Mutations in a minibinder against a cyclic nucleotide-binding domain-containing protein

The binder covers a largely helical surface on a cyclic nucleotide-binding domain-containing protein from unclassified Candidatus Omnitrophota. Nonpolar side chains run along this surface, flanked by charged ones, and the site continues onto neighboring strands and loops. The binder has 63 residues, arranged as two helices with a tail at each end. All structures and binding effects described here are computed, and none is measured.

Target sequence: MENFENIIAGHKFLEGLDKNFLKKIVRCATAVEFGAGKHIFRQGDTAENFYLLIKGRVAVGLDSPEKGTLLVETLSAGEVLGWSWLVPPHKWRFNATATSATYAIVINGEKLRLLCEDDHELGFEITKRFLNVIATRLEMANLQLLDLYTLRKDVKEMILK

Starting binder sequence: MRFRFASDEEVERYAKAFKALLRRISSVIKNGGSSKSSYKFFLRILYRLYDEFRKNGLLFALQ

In silico complex, binder last:
């Protein structure tokens, strides 16, 4: 990584954020690599960190002993993995697995929560950005629901709770 | 978290719920401005969304 701060500042999630806020976030951040097949976190784990994906692909889903992994979503470069760290009880509700070699920025959620409480302008920017992420994912889920209903009606019986 | 045995009416209900949530989130973002009160308001909305998603099986949104 030639310039850690520039990579963080260039990530879509942090686009347009004030430079002073970016410097604070960099202090909460480290780089991580996951090999293909590596579990990043599992359902029920404490949600201490979240991830800005730089390269690679991450599958989000649940495991079924009978059917294997139920895929909910696939995330890639420019996307954010995880917002459960923000809200009690700070627990992941799904599994995250790298499906290819993945490079990510890991942000310490506890430290970032403290920064947001210390500076509500930063807190506003962070929560606003997560609301936008959620909105995008709901839109994609709605399109998938309509597509699944229309084209693959009988397959719906295989989708778990 | 459930699409596995949806009737036509259930699919329409889920689609309407997703659309309503999208409108609510968009309104919160548009009307939030910037300030200390806006941060706490957005955080409270995230708390409610997390709980709604957990209870209603919107697995996708919990990531």
């Amino acid at each position: 990584m030639e310039n850690f701060e520039n990579i963080i500042a260039g990530h879509k999630f942090l686009e347009g954020l004030d430079k002073n806020f970016l410097k604070k976030i960099v202090r909460c951040a480290t780089a991580v690599e996951f090999g293909a097949g590596k579990h990043i976190f599992r359902q029920g784990d404490t949600a201490e960190n979240f991830y800005l994906l730089i390269k690679g692909r991450v599958a989000v889903g649940l495991d079924s002993p009978e059917k294997g992994t139920l895929l909910v979503e696939t995330l890639s470069a420019g996307e954010v993995l995880g917002w459960s760290w923000l809200v009690p009880p700070h627990k992941w509700r799904f599994n995250a697995t790298a499906t290819s070699a993945t490079y990510a920025i890991v942000i310490n959620g506890e430290k970032l929560r403290l920064l947001c409480e210390d500076d509500h302008e930063l807190g506003f920017e962070i929560t606003k950005r997560f609301l936008n992420v959620i909105a995008t994912r709901l839109e994609m889920a709605n399109l998938q629901l309509l597509d699944l209903y229309t084209l693959r009606k009988d397959v719906k019986e295989m989708i778990l709770k | 978290m459930r699409f596995r045995f949806a009737s036509d009416e259930e699919v329409e209900r889920y689609a309407k719920a997703f659309k309503a949530l999208l409108r609510r989130i968009s309104s919160v973002i548009k009307n939030g401005g910037s300030s200390k009160s806006s941060y706490k308001f957005f955080l409270r909305i995230l708390y409610r969304l997390y709980d709604e998603f957990r209870k209603n099986g919107l697995l996708f949104a919990l990531q």

Each step mutates the working design, the best binder up to that point. The first changes leucine 46 to arginine, and the computed result is much weaker binding. In the binder's second helix, Leu46 rests against the target's Trp83, Thr127 and Leu131. The variant cannot be placed reliably on the target, so its contacts are unknown, but a long, charged side chain is probably costly to bury in this mostly nonpolar patch. Leucine stays.

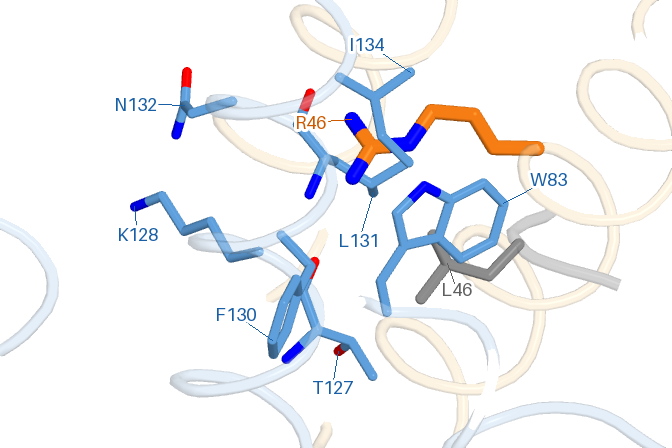
Leucine 46 (gray) to arginine (orange), overlaid on the earlier pose, with target residues including Trp83, Thr127 and Leu131 in blue. The close-ups each come from a single predicted structure, whose polar contacts are dashed; only those that persist from model to model count as bonds in the text.

Changing arginine 54 to glutamate should make binding tighter. Arg54, late in the second helix, lies against the target's Arg93, bringing two positive charges together. Glutamate keeps the contact and forms a salt bridge, so attraction plausibly replaces repulsion. Elsewhere, binder Arg2 gains a salt bridge to target Glu73, while binder Phe53 loses some nonpolar contact. Glu54 joins the working design.

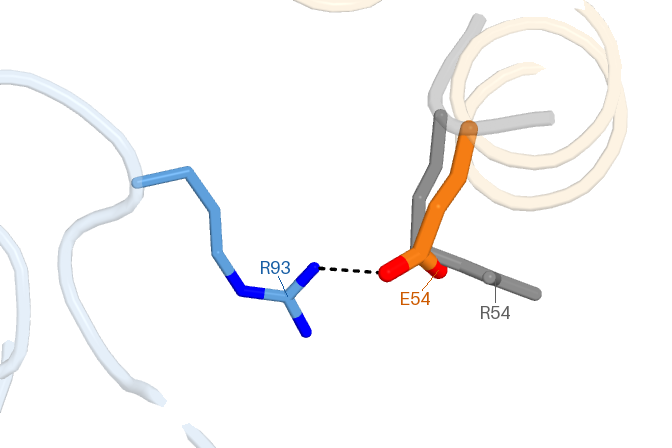
Arginine 54 to glutamate, beside the target's Arg93.

With serine 35 changed to proline, affinity is estimated to be lower than that of the working design. Ser35, in the loop between the helices, only grazes the target's Glu121 and Phe124. Proline sits more firmly against Phe124, but binder Lys36 and Leu43 lose contact with target His120 and Thr127, respectively. The rigid ring may displace the start of the second helix, and the mutation is dropped.

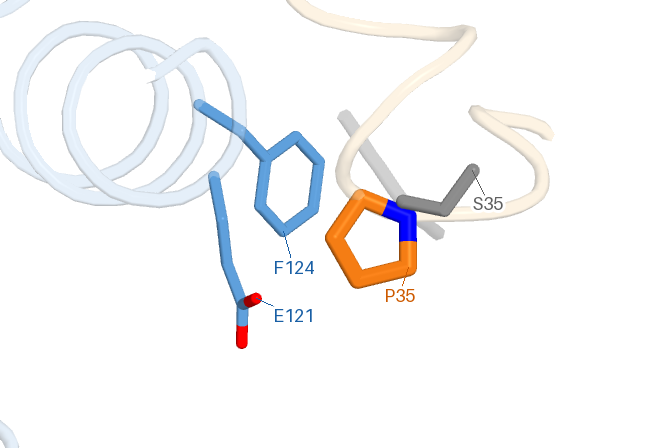
Serine 35 to proline, with the target's Glu121 and Phe124.

If aspartate 8 to glutamate, isoleucine 45 to tryptophan, leucine 46 to asparagine and leucine 59 to glutamate are made together, predicted binding stays about the same. Glu8 keeps a salt bridge to target Lys156 but loses the one to Arg152, and contacts at binder positions 45 and 59 change little. Asn46 gives up some of leucine's nonpolar contact and hydrogen bonds to target Trp83 and the backbone of Thr127. A small, neutral polar group may thus be tolerable here when it finds partners, although the other mutations could mask a cost. None is kept.

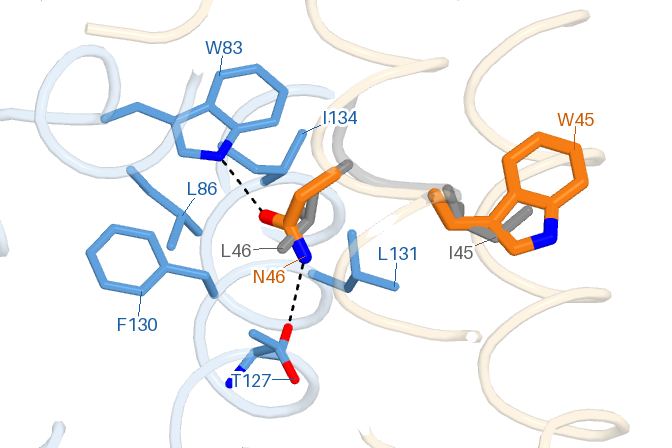
Leucine 46 to asparagine and isoleucine 45 to tryptophan, near the target's Trp83, Thr127 and Leu131.

For lysine 19 to glycine, computed binding is essentially unaltered. Lys19, in the first helix, has no lasting contact with the target, and glycine only brushes target Asn142, so there seems to be little at stake. The working design keeps lysine.

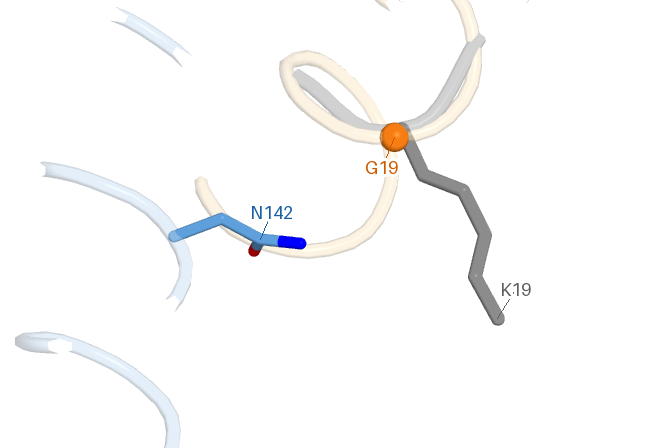
Lysine 19 to glycine, with the target's Asn142.

Mutating tyrosine 50 to tryptophan should make binding much weaker. From the second helix, Tyr50 lies against the target's Trp83, Ser84 and Val87 and hydrogen bonds to Ser84. Tryptophan keeps these neighbors and reaches target Arg93, but the hydrogen bond disappears. The missing hydroxyl, the bulkier ring or both may be responsible. Tyrosine is retained.

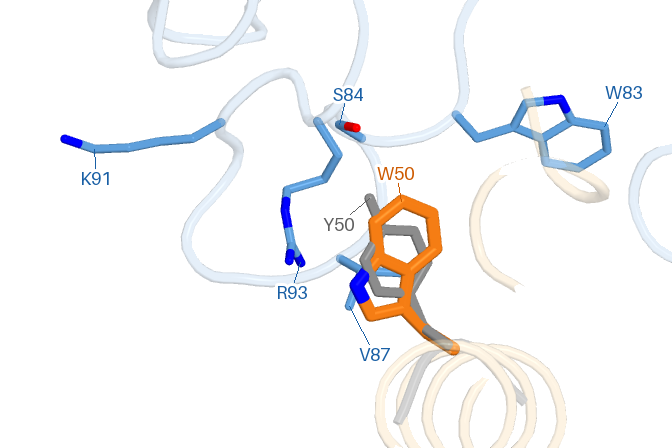
Tyrosine 50 to tryptophan, among the target's Trp83, Ser84, Val87 and Arg93.

The leucine 59 to isoleucine variant has an estimated affinity far below that of the working design. Leu59, in the C-terminal tail, leans on the target's Arg93, whereas isoleucine holds no consistent contact. Branching next to the backbone may alter how the tail lies, and more distant contacts also go, including those of binder Leu43 with target Leu86 and Thr127. The mutation is discarded.

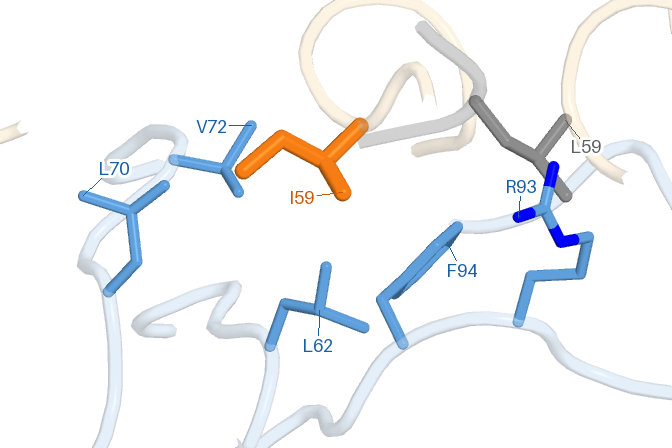
Leucine 59 to isoleucine, with the target's Leu62, Val72, Arg93 and Phe94.

If alanine 61 is changed to leucine, predicted binding goes up. Ala61, also in the tail, just reaches the target's Arg137. Leucine meets target Ala141, and its backbone hydrogen bonds to Arg137, taking over a bond previously made by binder Leu62. Since that bond merely moves, the added nonpolar surface is the likelier source of the gain. Leu61 is carried forward.

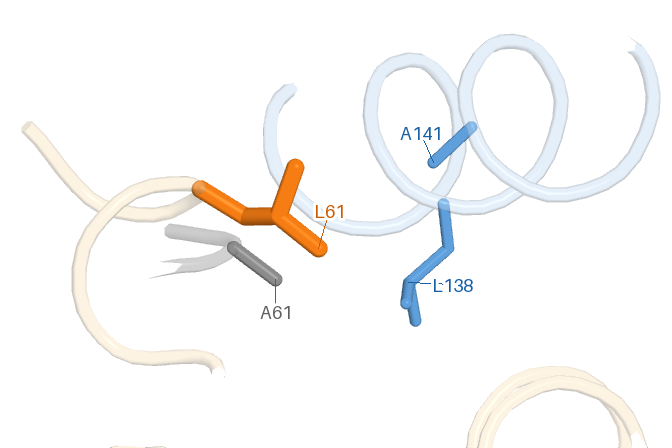
Alanine 61 to leucine, beside the target's Leu138 and Ala141.

Tighter binding is computed for glutamine 63 to tyrosine. The binder's last residue already touches target Val60 and Phe94 and forms a backbone hydrogen bond with Gly82. Tyrosine preserves these, gives up a hydrogen bond to target Ser84, and extends to Glu73, Leu75 and Arg137, while its backbone bonds to Trp83 and Arg137. The ring appears to fill this pocket more completely, and Tyr63 is kept.

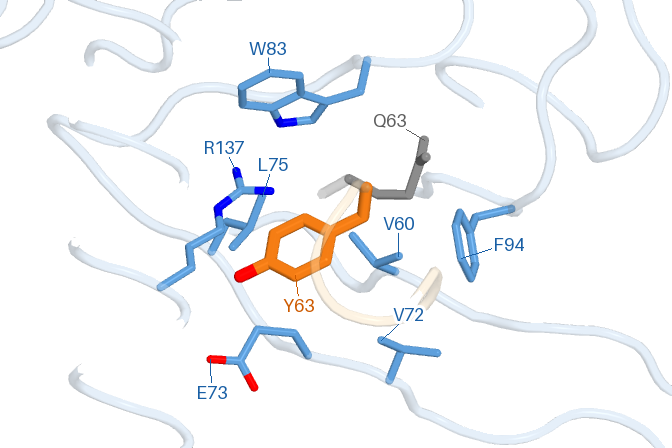
Glutamine 63 to tyrosine, among the target's Val60, Glu73, Leu75, Phe94 and Arg137.

Combining serine 7 to glutamate, lysine 40 to arginine, leucine 43 to phenylalanine and phenylalanine 53 to leucine should weaken binding greatly. Position 7 remains marginal, but the second helix loosens along its length. Arg40 lacks lysine's salt bridge to target Glu117, Phe43 only skims target Thr127 where leucine sat firmly, and Leu53 retains little of phenylalanine's contact with target Ile134 and Leu138. No single mutation can be blamed, and the set is dropped.

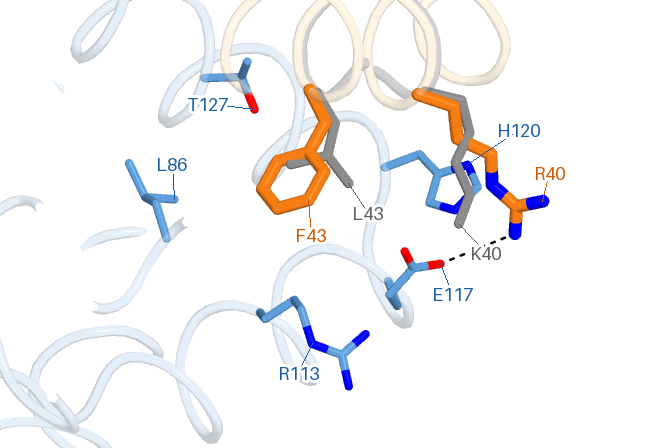
Leucine 43 to phenylalanine and lysine 40 to arginine, with the target's Leu86, Glu117, His120 and Thr127.

The affinity of the serine 7 to tyrosine variant is estimated to be lower than that of the working design. Ser7, just before the first helix, lightly touches target Arg152. Tyrosine makes fuller contact, but binder Ala6 loses its backbone hydrogen bond to that arginine, and binder Phe3 leaves target Ala141 and Gln144. The ring seems to gain its place at the expense of the N-terminal tail, and serine stays.

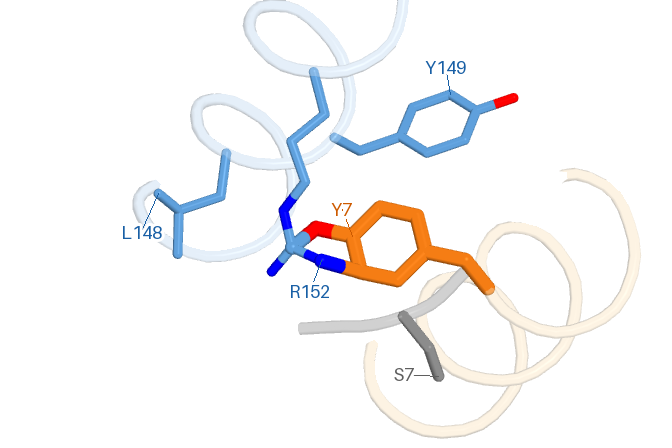
Serine 7 to tyrosine, with the earlier binder overlaid on the new pose, near the target's Leu148, Tyr149 and Arg152.

If leucine 22 to glutamate, serine 26 to lysine, isoleucine 29 to leucine and tyrosine 47 to serine are made together, predicted binding rises. In the first helix, Leu29 adds target Lys128 to existing contacts with Leu131 and Asn132. Glu22 loses target Ala135 and sits near the like-charged Glu139, a repulsion that binder Lys26, just within reach, may soften. In the second helix, Ser47 keeps target Val87 but loses Leu86. These mixed changes do not clearly explain the gain, and all four enter the working design as a group.

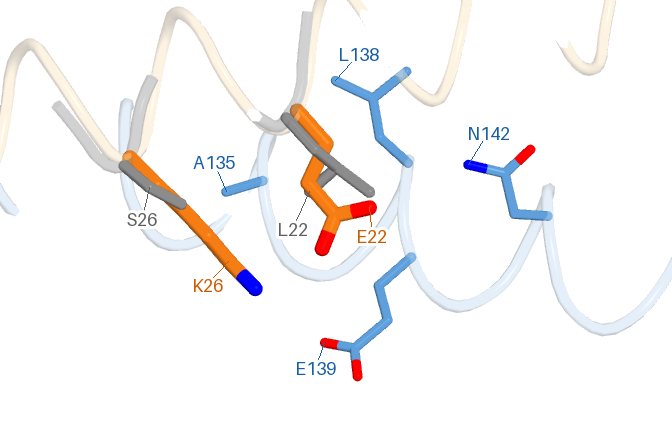
Leucine 22 to glutamate and serine 26 to lysine, with the target's Ala135, Leu138, Glu139 and Asn142.

Much weaker binding is computed for the next step as a whole, which is valine 11 to tryptophan, alanine 15 to valine, phenylalanine 42 to tryptophan and tyrosine 63 to asparagine. Trp11 adds contact with target Leu148, and position 15 stays peripheral. Trp42, however, loses target Thr127 and Lys128, while Asn63 loses target Val72, Glu73 and Leu75 and the backbone bond with Gly82. Either loss could matter, and none of the mutations is kept.

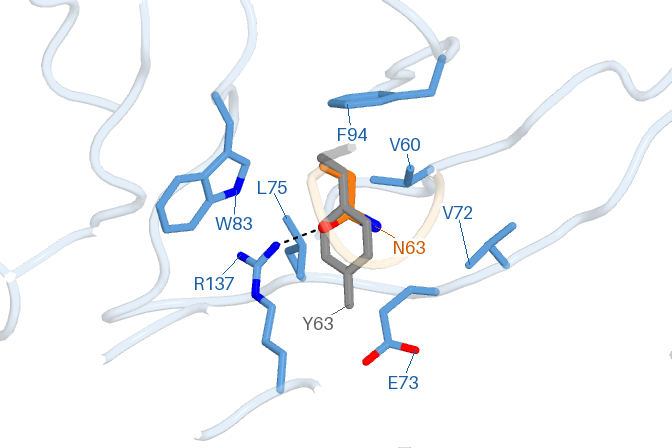
Tyrosine 63 to asparagine, among the target's Val60, Val72, Glu73, Leu75 and Phe94.

Introducing arginine 4 to tryptophan, glutamate 10 to aspartate, valine 11 to methionine and tyrosine 63 to asparagine should also make binding much weaker. Position 4 keeps its backbone bond to target Arg152, position 10 stays clear of the target, and Met11 reaches beyond target Leu145 to Leu148, Tyr149 and Arg152. Asn63 retains only target Phe94 and a hydrogen bond to Arg137. This step and the previous one point toward the loss of tyrosine, although both also enlarge position 11 and separate binder Tyr14 from target Leu145. The working design is unchanged.

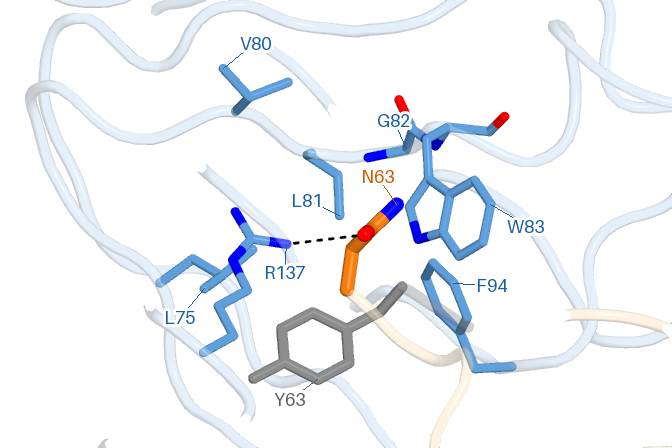
Tyrosine 63 to asparagine, with the target's Leu75, Gly82, Trp83, Phe94 and Arg137.

For serine 37 to isoleucine, estimated affinity falls below that of the working design. Neither side chain, early in the second helix, makes lasting contact with the target. Neighboring binder Lys36 loses target His120, but the contacts offer no clear explanation. Serine is retained.

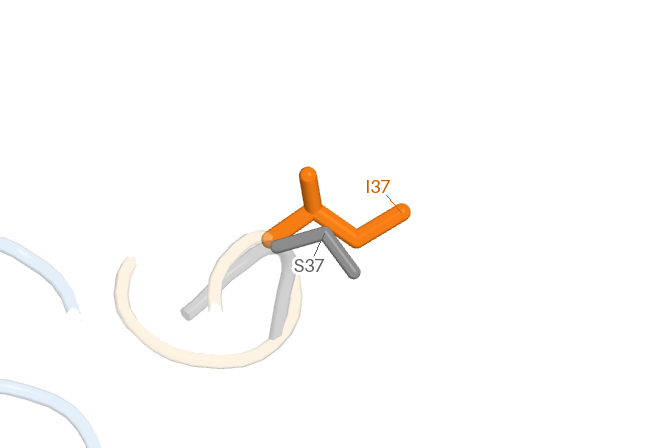
Serine 37 to isoleucine, with no target residue near enough to draw.

If glutamate 12 is changed to lysine, predicted binding stays about level. Glu12, in the first helix, does not engage the target, and lysine only grazes target Tyr149, which probably explains why reversing the charge matters so little. The mutation is not adopted.

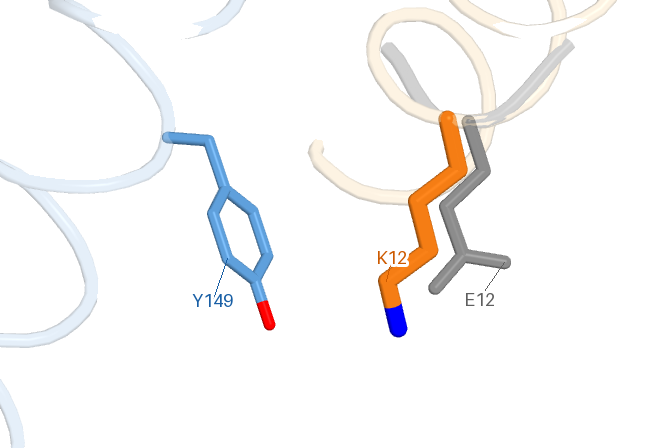
Glutamate 12 to lysine, near the target's Tyr149.

For isoleucine 45 to phenylalanine, computed binding is again about the same. The ring turns a glancing contact between the second helix and target Leu131 into a closer one. It may add little because binder Leu29, Phe42 and Leu46 already surround that residue. Isoleucine stays.

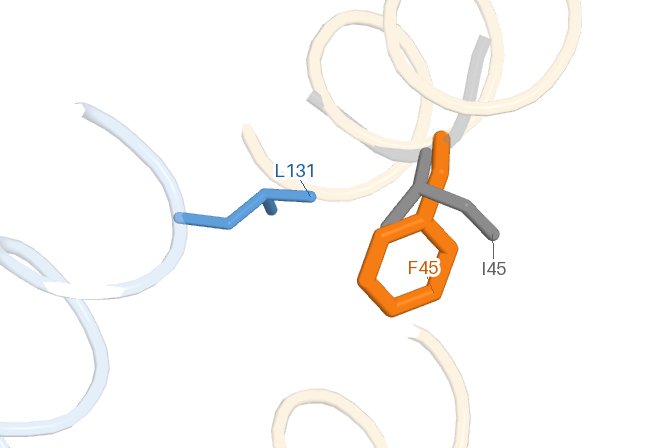
Isoleucine 45 to phenylalanine, beside the target's Leu131.

The best design overall carries Glu22, Lys26, Leu29, Ser47, Glu54, Leu61 and Tyr63. It is predicted to bind far more tightly than the starting binder, and its interface is modelled with confidence.

Final binder sequence: MRFRFASDEEVERYAKAFKALERRIKSVLKNGGSSKSSYKFFLRILSRLYDEFEKNGLLFLLY

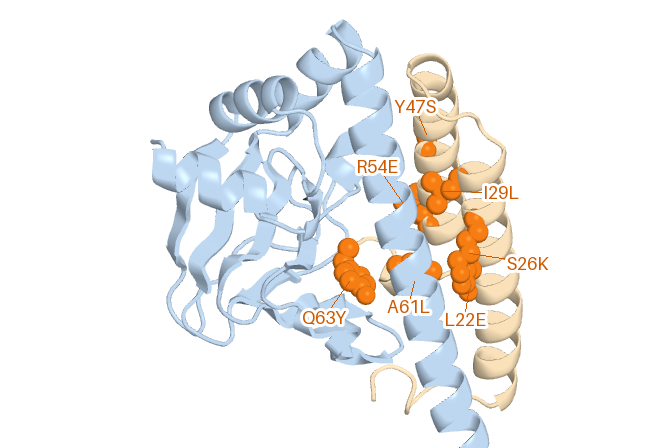
The final complex, with the target in pale blue, the binder in pale orange and side chains that differ from the start as orange spheres.

The predictions favor a binder that covers the target's helical face, from Phe124 to Leu145, with nonpolar side chains. Binder Phe18, Ile25, Leu29, Tyr39, Phe42, Leu46 and Phe53 supply much of that cover, though most are not tested individually. Near the target's loops and strands, the favored binder residues are tyrosine at 50, an acidic side chain at 54 opposite target Arg93, leucines at 59 and 61, and a pocket-filling tyrosine at 63. Binder Arg2, Asp8 and Lys40 add complementary charges around the edge.

The predictions disfavor arginine at binder position 46, tryptophan at 50 and isoleucine at 59 most strongly, along with the combinations that put asparagine at 63 or loosen the second helix at 40, 43 and 53. Tyrosine at 7, proline at 35 and isoleucine at 37 carry smaller predicted costs, while the mutations tried at 12, 19 and 45 make little difference. A larger side chain or an added contact is not enough on its own, and each has to be weighed against what the rest of the interface gives up.